Editing a Minibinder Against an Acyl Carrier Protein

The target is an acyl carrier protein from Chlorophyta.

Target sequence: MATMMRKAATARVAAPRVQAVRPVSVRGRKVITCAAVDKEKVLADVRSIISEQLGADLEKIQAESKFSDLGADSLDTVEIMMALEEKFDISLDEESPEKIATVQQAADLIAGQIANK

Starting binder sequence: SNNSIRLKIIKKDLDDIAFQIFKIMAKKGNDIEEILDVMANVESLIEILEEIIKQVGDDQREEAEQLKDKAIRARNLLEKLKAKQ

Predicted starting complex, target first:
């Protein structure tokens, strides 16, 4: 029941340093990222790397796009995977080409490895 | 024609080489001997493709040039992997 006393302090309750009361802090203070991986940023970075490697317009590189549909040949895929390893400081294994056919799958694999760091 | 068959074989060989390059990349170890072996194969394919390009008509020449460009890209990838050793 000690929580009842906390309710009595309702004037400052939700955010004791409250003046930044809006928990969503529009200024990006985001208060805390809880160490969560920003999947949208990872996807954007992956799309950018693919755009540079293939010379394709960023607009054509959608999350559901397959590398083959973007015109990537077998070597383009290797080049892209190498660039992704360097950008995100991760290690792709021998089976990664079979697991990664679309842009989203690449972003998901990378986000998973970053989250497990 | 004979060159059409040769181009199909070379195309398959280059796909196999791309897979070999990826496996070398994934190993992350000291693979200099394996890199040099694959580079030698790629150099041989480039020489063969240059001879084919001299012998064929316009139709097959375009295909042979595309395969040569792919072989040169494979060589460049192998040089990058070699520099990382």
């Amino acid at each position: 029941m000690a929580t009842m006393m906390r309710k009595a302090a309702t004037a400052r309750v939700a955010a004791p340093r409250v003046q930044a009361v809006r928990p969503v802090s529009v200024r990006g203070r985001k208060v805390i990222t809880c160490a969560a991986v920003d999947k949208e940023k990872v996807l954007a970075d992956v799309r950018s790397i693919i755009s540079e490697q293939l010379g394709a317009d960023l607009e054509k590189i959608q999350a559901e796009s397959k590398f083959s549909d973007l015109g990537a040949d077998s070597l383009d895929t290797v080049e892209i995977m190498m660039a992704l390893e360097e950008k995100f400081d991760i290690s792709l294994d021998e089976e990664s080409p079979e697991k990664i056919a679309t842009v989203q799958q690449a972003a998901d694999l990378i986000a998973g490895q970053i989250a497990n760091k | 024609s004979n060159n059409s068959i040769r181009l199909k074989i070379i195309k398959k060989d280059l796909d196999d080489i791309a897979f070999q390059i990826f496996k070398i990349m994934a190993k992350k170890g000291n693979d200099i001997e394996e890199i040099l072996d694959v580079m030698a194969n790629v150099e041989s394919l480039i020489e063969i493709l240059e001879e084919i390009i001299k012998q064929v008509g316009d139709d097959q020449r375009e295909e042979a040039e595309q395969l040569k460009d792919k072989a040169i890209r494979a060589r460049n990838l192998l040089e990058k992997l070699k520099a990382k050793q």

All structures and effects on binding described here are computed estimates, presumably reasonable but never measured.

Trial 1. M25V+R73I greatly reduces predicted binding. In the starting design, the binder's Met25, on helix 1, lies against the target's Met81, Met82 and Glu85. The binder's Arg73, on helix 3, forms salt bridges with the target's Asp73, Asp76 and Glu79 and rests on Leu75. The variant cannot be placed reliably, so its contacts are unknown, but valine has less reach than methionine and isoleucine has no charge to offer an acidic cluster. The starting design remains the running best.

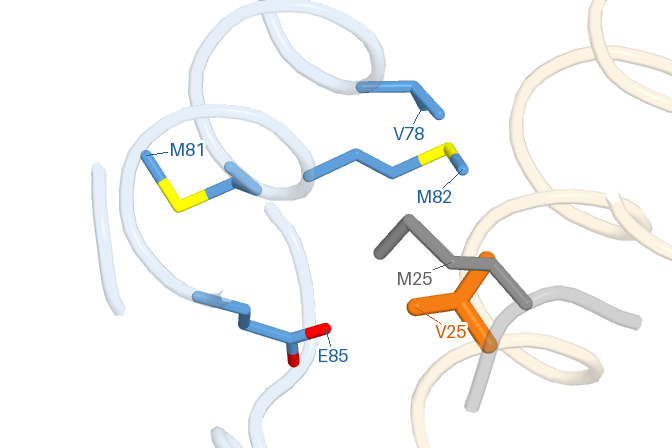
M25V beside the target's Val78, Met81, Met82 and Glu85, with the old side chain gray, the new one orange and target residues blue. Dashes in these pictures mark polar contacts in a single prediction; the text counts only contacts that most of the models share.

Trial 2. With M25A+R73N+K84R, predicted binding is reduced. Of its three target partners, position 25 keeps only Met82. The binder's Asn73, short and neutral, loses all three salt bridges, while Arg84 on helix 3 merely grazes the target's Glu86, with which lysine had paired. Hydrogen bonds from the binder's Asp15 and Lys70 to the target's Ser74 also disappear. Lost charge pairing is a plausible cause, though the three edits cannot be separated, and none is kept.

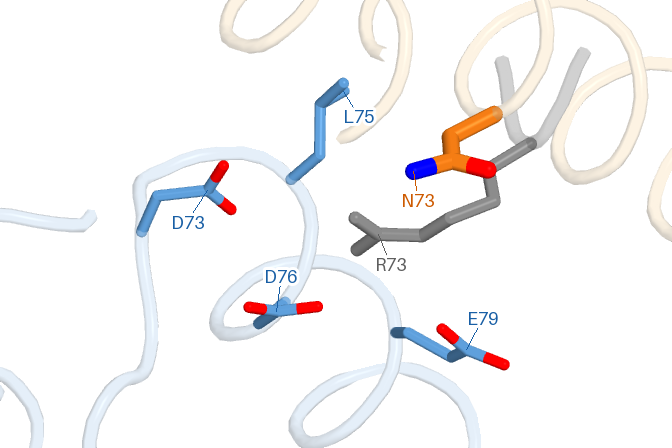
R73N with the target's Asp73, Leu75, Asp76 and Glu79.

Trial 3. M25V+K28H also reduces predicted binding. The binder's Val25 reaches only the target's Met82, giving up Met81 and Glu85. In the loop after helix 1, His28 trades lysine's salt bridge with Glu85 for a hydrogen bond to the target's Ser91. Both edits thus withdraw from Glu85, and the new bond apparently does not compensate. The running best stands.

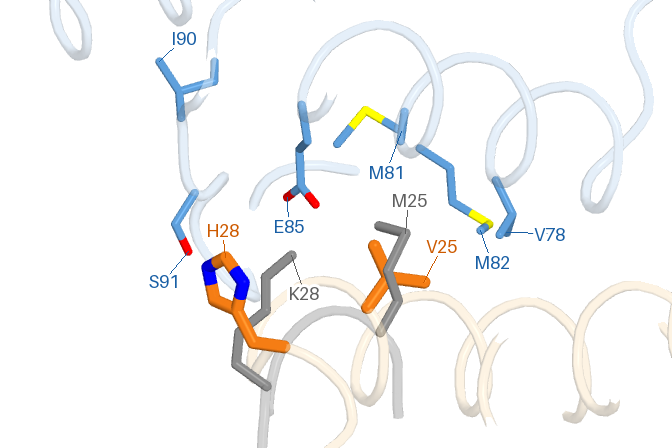
M25V+K28H with the target's Val78, Met81, Met82, Glu85, Ile90 and Ser91.

Trial 4. K70R+A74M leaves predicted binding sharply reduced. The binder's Lys70 and Ala74, a turn apart on helix 3, both lie against the target's Leu75, and the lysine also hydrogen-bonds to Ser74. No dependable arrangement emerges for the edited complex. Methionine may be too bulky for the space alanine occupies, but there are no new contacts to confirm this. The pair is discarded.

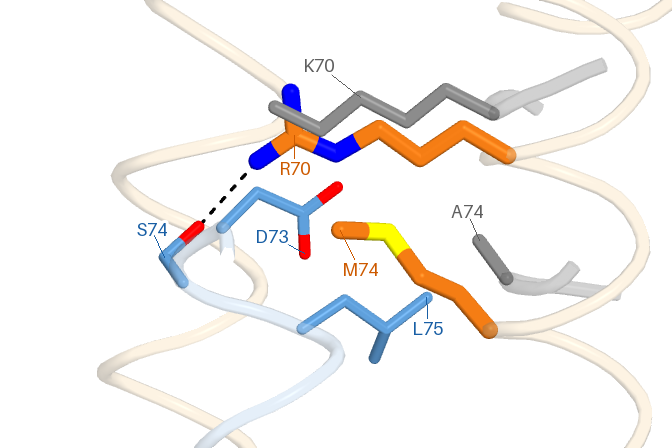
K70R+A74M near the target's Asp73, Ser74 and Leu75.

Trial 5. Predicted binding is reduced by D15A+A18E+F22M, all on helix 1. The binder's Ala15 cannot hydrogen-bond to the target's Ser74 as aspartate did, and Lys70 loses its bond there too. The binder's Glu18 keeps alanine's contact with the target's Leu75 but not with Ser74, and brings negative charge toward an acidic protein. Where the binder's Phe22 covered the target's Val78, Met81, Ser96 and Pro97, methionine meets only Ser74. Any of these losses could matter, and the edits are dropped.

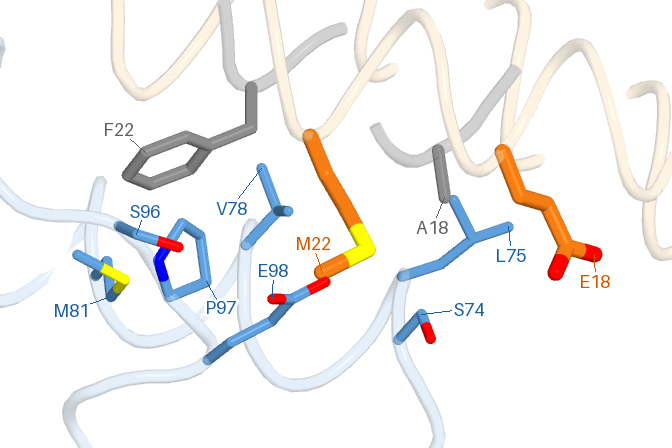
F22M and A18E with the target's Ser74, Leu75, Val78, Met81, Ser96, Pro97 and Glu98.

Trial 6. K82L+K84R improves predicted binding. The binder's position 82, on helix 3, has no lasting contact with the target as either lysine or leucine. At nearby position 84, the salt bridge moves from the target's Glu86 to Glu85, and the binder's Lys28 gains contact with the target's Asp93. Arginine's broad charged group may suit Glu85, although the same edit made no such bridge in trial 2, and an indirect effect of leucine is possible. Both edits enter the running best.

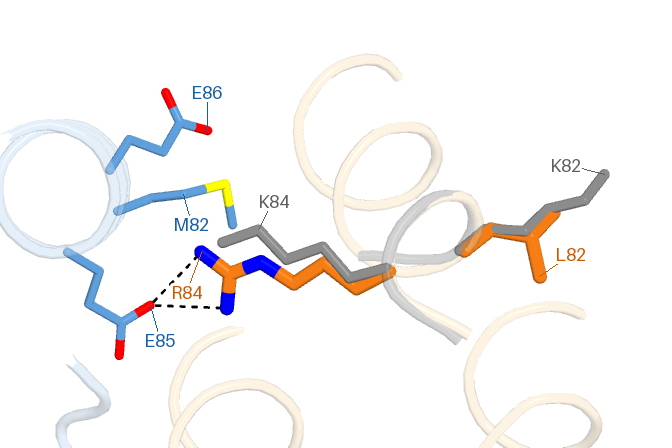
K84R and K82L with the target's Met82, Glu85 and Glu86, the old binder laid onto the new pose.

Trial 7. With I21A+M25R+Q66Y, predicted binding is improved. The binder's Arg25 keeps methionine's contacts with the target's Met81, Met82 and Glu85, then adds a salt bridge to Glu85 and hydrogen bonds to the backbone of Leu92 and Glu94. Arginine seems well suited here, with a hydrocarbon stem for the methionines and a charged tip for the oxygens beyond. The binder's Ala21 on helix 1 nearly gives up isoleucine's contact with the target's Val78, and Tyr66 on helix 3 just brushes the target's Asp73. The binder's Phe22 gains the target's Thr77 and Glu95, while its Ala26 loses a backbone hydrogen bond to Glu94. No edit is isolated, and all three are carried forward.

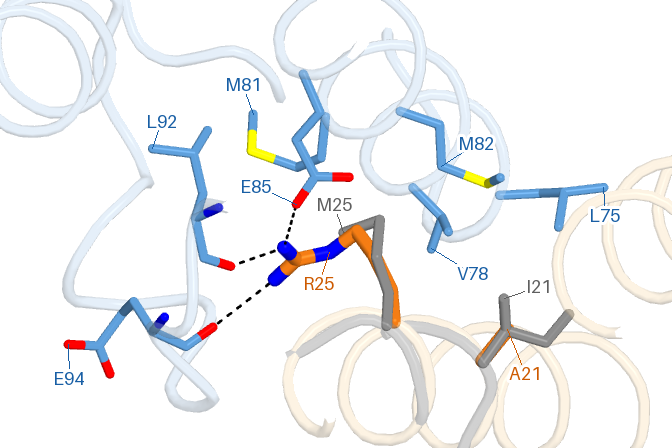
M25R and I21A with the target's Leu75, Val78, Met81, Met82, Glu85, Leu92 and Glu94.

Trial 8. F22M+K70M leaves predicted binding essentially unchanged. The binder's Met22 retains phenylalanine's contacts with the target's Thr77, Val78, Met81 and Glu95, but lets go of Ser96 and Pro97. The binder's Met70 still touches the target's Asp73 and Leu75, without the salt bridge that lysine now makes to Asp73. Nonpolar contact appears to be enough at these two positions in this setting. The running best stays as it is.

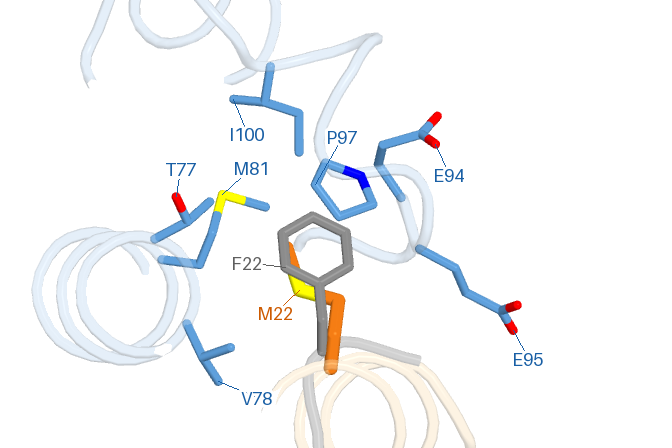
F22M with the target's Thr77, Val78, Met81, Glu94, Glu95, Pro97 and Ile100.

Trial 9. Predicted binding is greatly reduced by R73Y+L77V. The binder's Tyr73 rests on the target's Leu75 and hydrogen-bonds to Asp76, a likely poor exchange for three salt bridges. One turn along helix 3, the binder's Leu77 had spanned the target's Val78, Glu79 and Met82, whereas valine reaches only Leu75 and Val78. The binder's Asp15 also loses its hydrogen bond. A new salt bridge from the binder's Lys80 to the target's Glu79 does not rescue the variant, which is set aside.

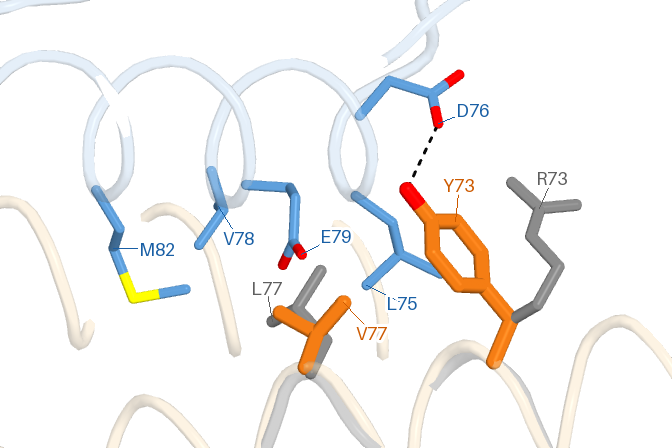
R73Y+L77V with the target's Leu75, Asp76, Val78, Glu79 and Met82, the old binder laid onto the new pose.

Trial 10. D15T+L77R produces a large reduction in predicted binding. The binder's Thr15 only skims the target's Ser74, without aspartate's hydrogen bond. The binder's Arg77 keeps Met82 but leaves Val78 and Glu79 to pair with the target's Glu86. The whole binder shifts, and its Ala18 comes away from the target's Ser74 and Leu75. Even on an acidic target, a new salt bridge may be a bad trade for well-fitted nonpolar contact. Neither edit is retained.

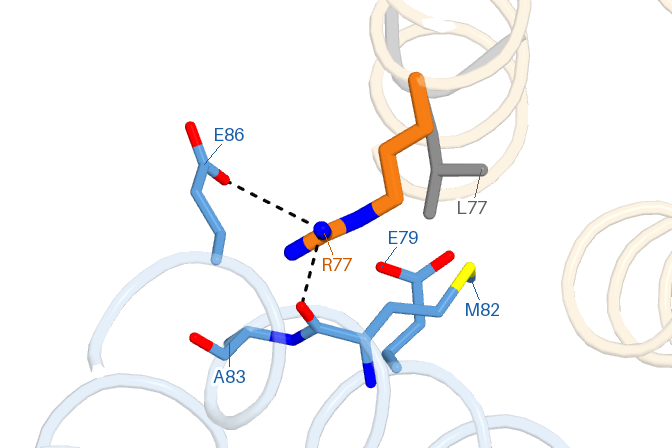
L77R with the target's Glu79, Met82, Ala83 and Glu86, the old binder laid onto the new pose.

Trial 11. With D15H+A21W, predicted binding is strongly reduced. The binder's His15 preserves the hydrogen bond to the target's Ser74, and Trp21 covers Val78 and Met82, far more than alanine did. However, the binder's Phe19 loses the target's Pro97, and Phe22 loses Thr77 and Glu95. The large indole may prevent helix 1 from seating fully, though histidine could share responsibility. The running best is kept.

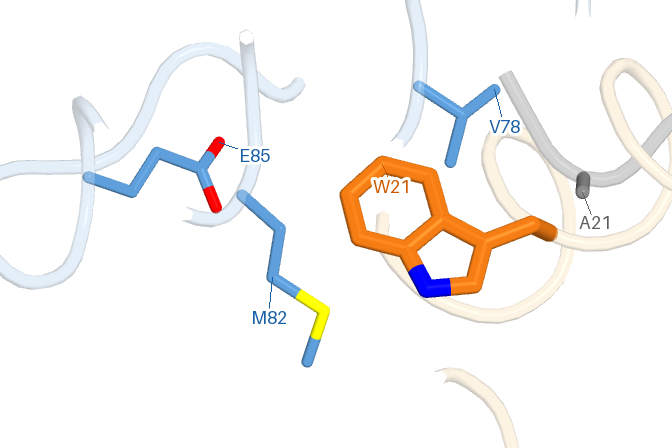
A21W with the target's Val78, Met82 and Glu85.

Trial 12. D15I+A21V reduces predicted binding. The binder's Ile15 has no polar group for the target's Ser74 and makes no stable contact. Val21 touches the target's Val78 more firmly than alanine, and the binder's Lys28 gains a salt bridge to the target's Asp93, but Phe22 loses Thr77. The missing hydrogen bond is a possible cause, as is placing two beta-branched residues, which favor helices less, in helix 1. These edits go no further.

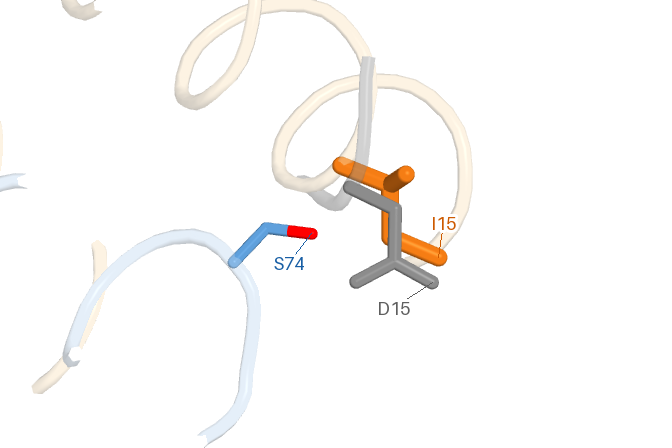
D15I beside the target's Ser74.

Trial 13. R25M+Y66Q+L81M markedly reduces predicted binding. The binder's Met25 still meets the target's Met81 and Met82, but loses the Glu85 salt bridge and both backbone hydrogen bonds. Several neighboring helix 1 contacts also lapse. On helix 3, the binder's Gln66 gives up only a faint contact, and its Met81 touches the target's Met82 just as leucine did. The loss of arginine is therefore the most likely explanation. The running best holds.

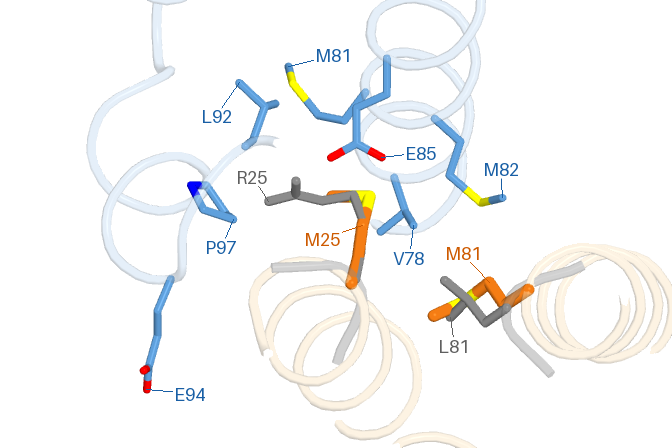
R25M and L81M with the target's Val78, Met81, Met82, Glu85, Leu92, Glu94 and Pro97.

Trial 14. Predicted binding is about the same with F22M+K70M+N76P. The two methionines behave much as in trial 8, with the binder's Met22 also reaching the target's Ile100. The binder's position 76 makes no persistent target contact as asparagine or proline, although neighboring Arg73 loses touch with the target's Leu75. Proline normally disrupts a helix, and the contacts do not explain why helix 3 tolerates it here. The edits are not adopted.

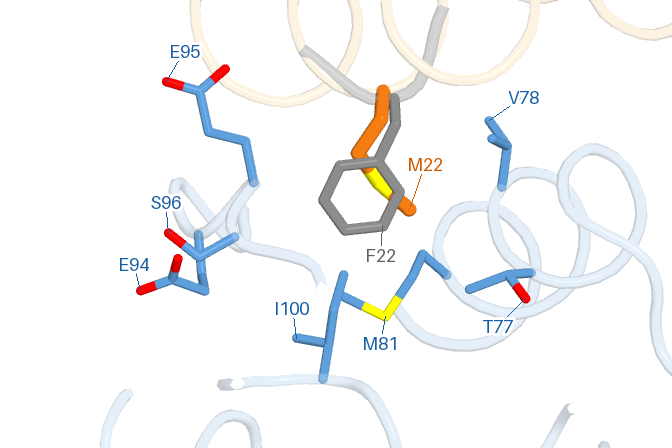
F22M with the target's Thr77, Val78, Met81, Glu94, Glu95, Ser96 and Ile100.

Trial 15. D15L+R25Y brings a steep reduction in predicted binding. The binder's Leu15 leaves the target's Ser74. Tyr25 spreads over the target's Val78, Met81, Met82, Glu85, Leu92 and Asp93 and hydrogen-bonds to Glu85, but lacks arginine's salt bridge and backbone bonds. The binder shifts, costing its Ala18, Phe19 and Phe22 some of their contacts. A broader footprint at one position apparently cannot offset these losses, and the running best remains.

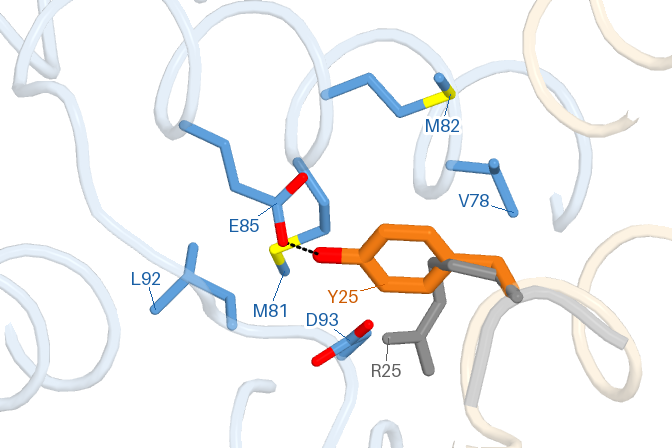
R25Y with the target's Val78, Met81, Met82, Glu85, Leu92 and Asp93, the old binder laid onto the new pose.

Trial 16. F22W+R25E leaves predicted binding roughly unchanged. The binder's Glu25 keeps only the target's Met82 and places its negative charge near Glu85, which should be unfavorable. Trp22, however, extends to the target's Met82, Glu85 and Leu92 and hydrogen-bonds to the backbone of Asp93 and Glu94. Tryptophan seems to take over much of arginine's role, so a gain and a loss may cancel, although it is not tested alone. The pair does not displace the running best.

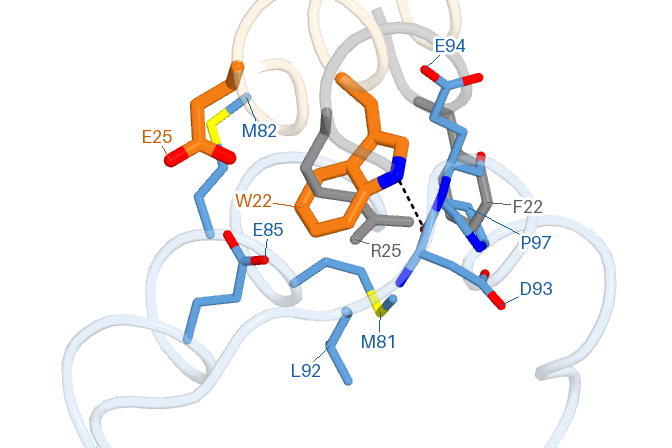
F22W+R25E with the target's Met81, Met82, Glu85, Leu92, Asp93, Glu94 and Pro97.

Trial 17. With R25M+A26V+D58G, predicted binding is greatly reduced. The binder's Met25 touches the target's Met81, Met82 and Glu85 but again lacks arginine's polar bonds. Next to it, Val26 meets the target's Glu94 and Glu95, where alanine met Asp93 and Glu95. The binder's position 58 has no regular target contact, though glycine could loosen helix 3. Together with trial 13, this suggests that nonpolar contact alone cannot replace Arg25. The edits are discarded.

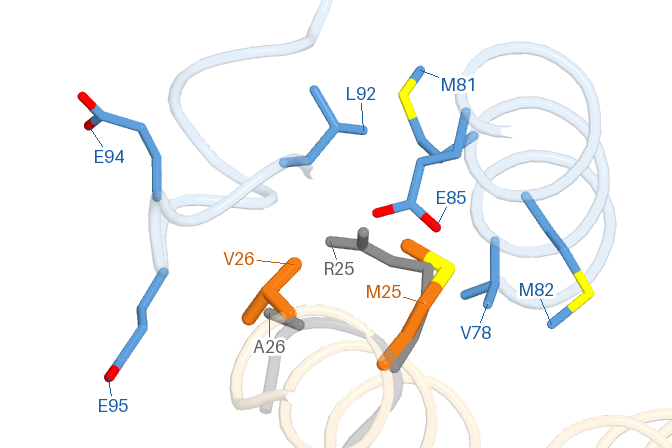
R25M and A26V with the target's Val78, Met81, Met82, Glu85, Leu92, Glu94 and Glu95, the old binder laid onto the new pose.

Trial 18. D15Q+A21R+K80V severely reduces predicted binding. Beforehand, the binder's Asp15 hydrogen-bonds to the target's Ser74, while Ala21 and Lys80 only graze the target's Val78 and Met82, respectively. The variant's position on the target is too uncertain to assign contacts. A long, charged arginine beside Val78 may fit poorly, but that is conjecture. The running best is retained.

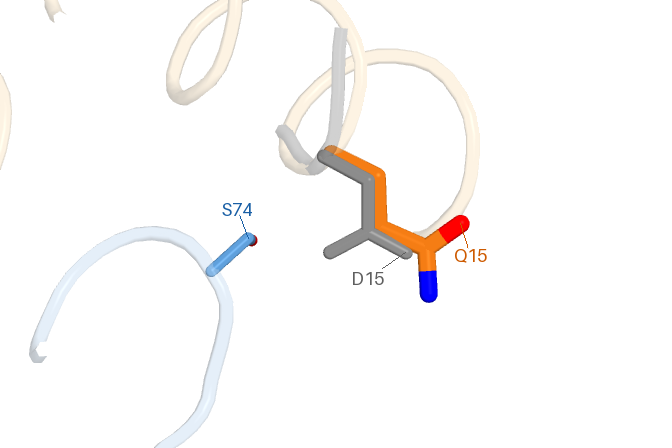
D15Q beside the target's Ser74, the variant laid onto the earlier design's pose.

The overall best is the design from trial 7, carrying I21A+M25R+Q66Y+K82L+K84R. Its predicted binding is greatly improved over the start, and its interface is modelled with confidence.

Final binder sequence: SNNSIRLKIIKKDLDDIAFQAFKIRAKKGNDIEEILDVMANVESLIEILEEIIKQVGDDQREEAEYLKDKAIRARNLLEKLLARQ

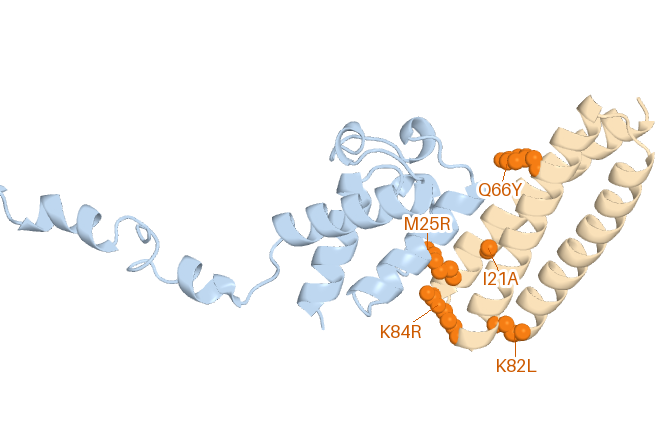
The whole final complex, with the target pale blue, the binder pale orange and side chains that differ from the start as orange spheres.

The predictions favor a binder that covers the target's nonpolar Leu75, Val78, Met81 and Met82 and sets positive charges against the surrounding acids. On binder helix 1, they favor arginine at 25, reaching the target's Glu85 and the Leu92 and Glu94 backbone, and a large hydrophobic residue at 22. Phenylalanine serves there, methionine can be tolerated, and tryptophan may supply backbone bonds of its own. Aspartate at binder position 15 pairs with the target's Ser74, and every variant replacing it fares worse, though always with other edits.

On binder helix 3, the predictions favor arginine at 73 for the target's Asp73, Asp76 and Glu79, and leucine at 77 for Val78 and Met82. The binder's Leu81 and Arg84 complete the face at the target's Met82 and Glu85, while the charge at binder position 70 appears dispensable. The edits to avoid, judging from these combined trials, are neutral residues at binder position 73, a shorter or charged residue at 77, loss of the polar bonds at 25 without a substitute, and bulk in place of the alanines at 18, 21 and 74.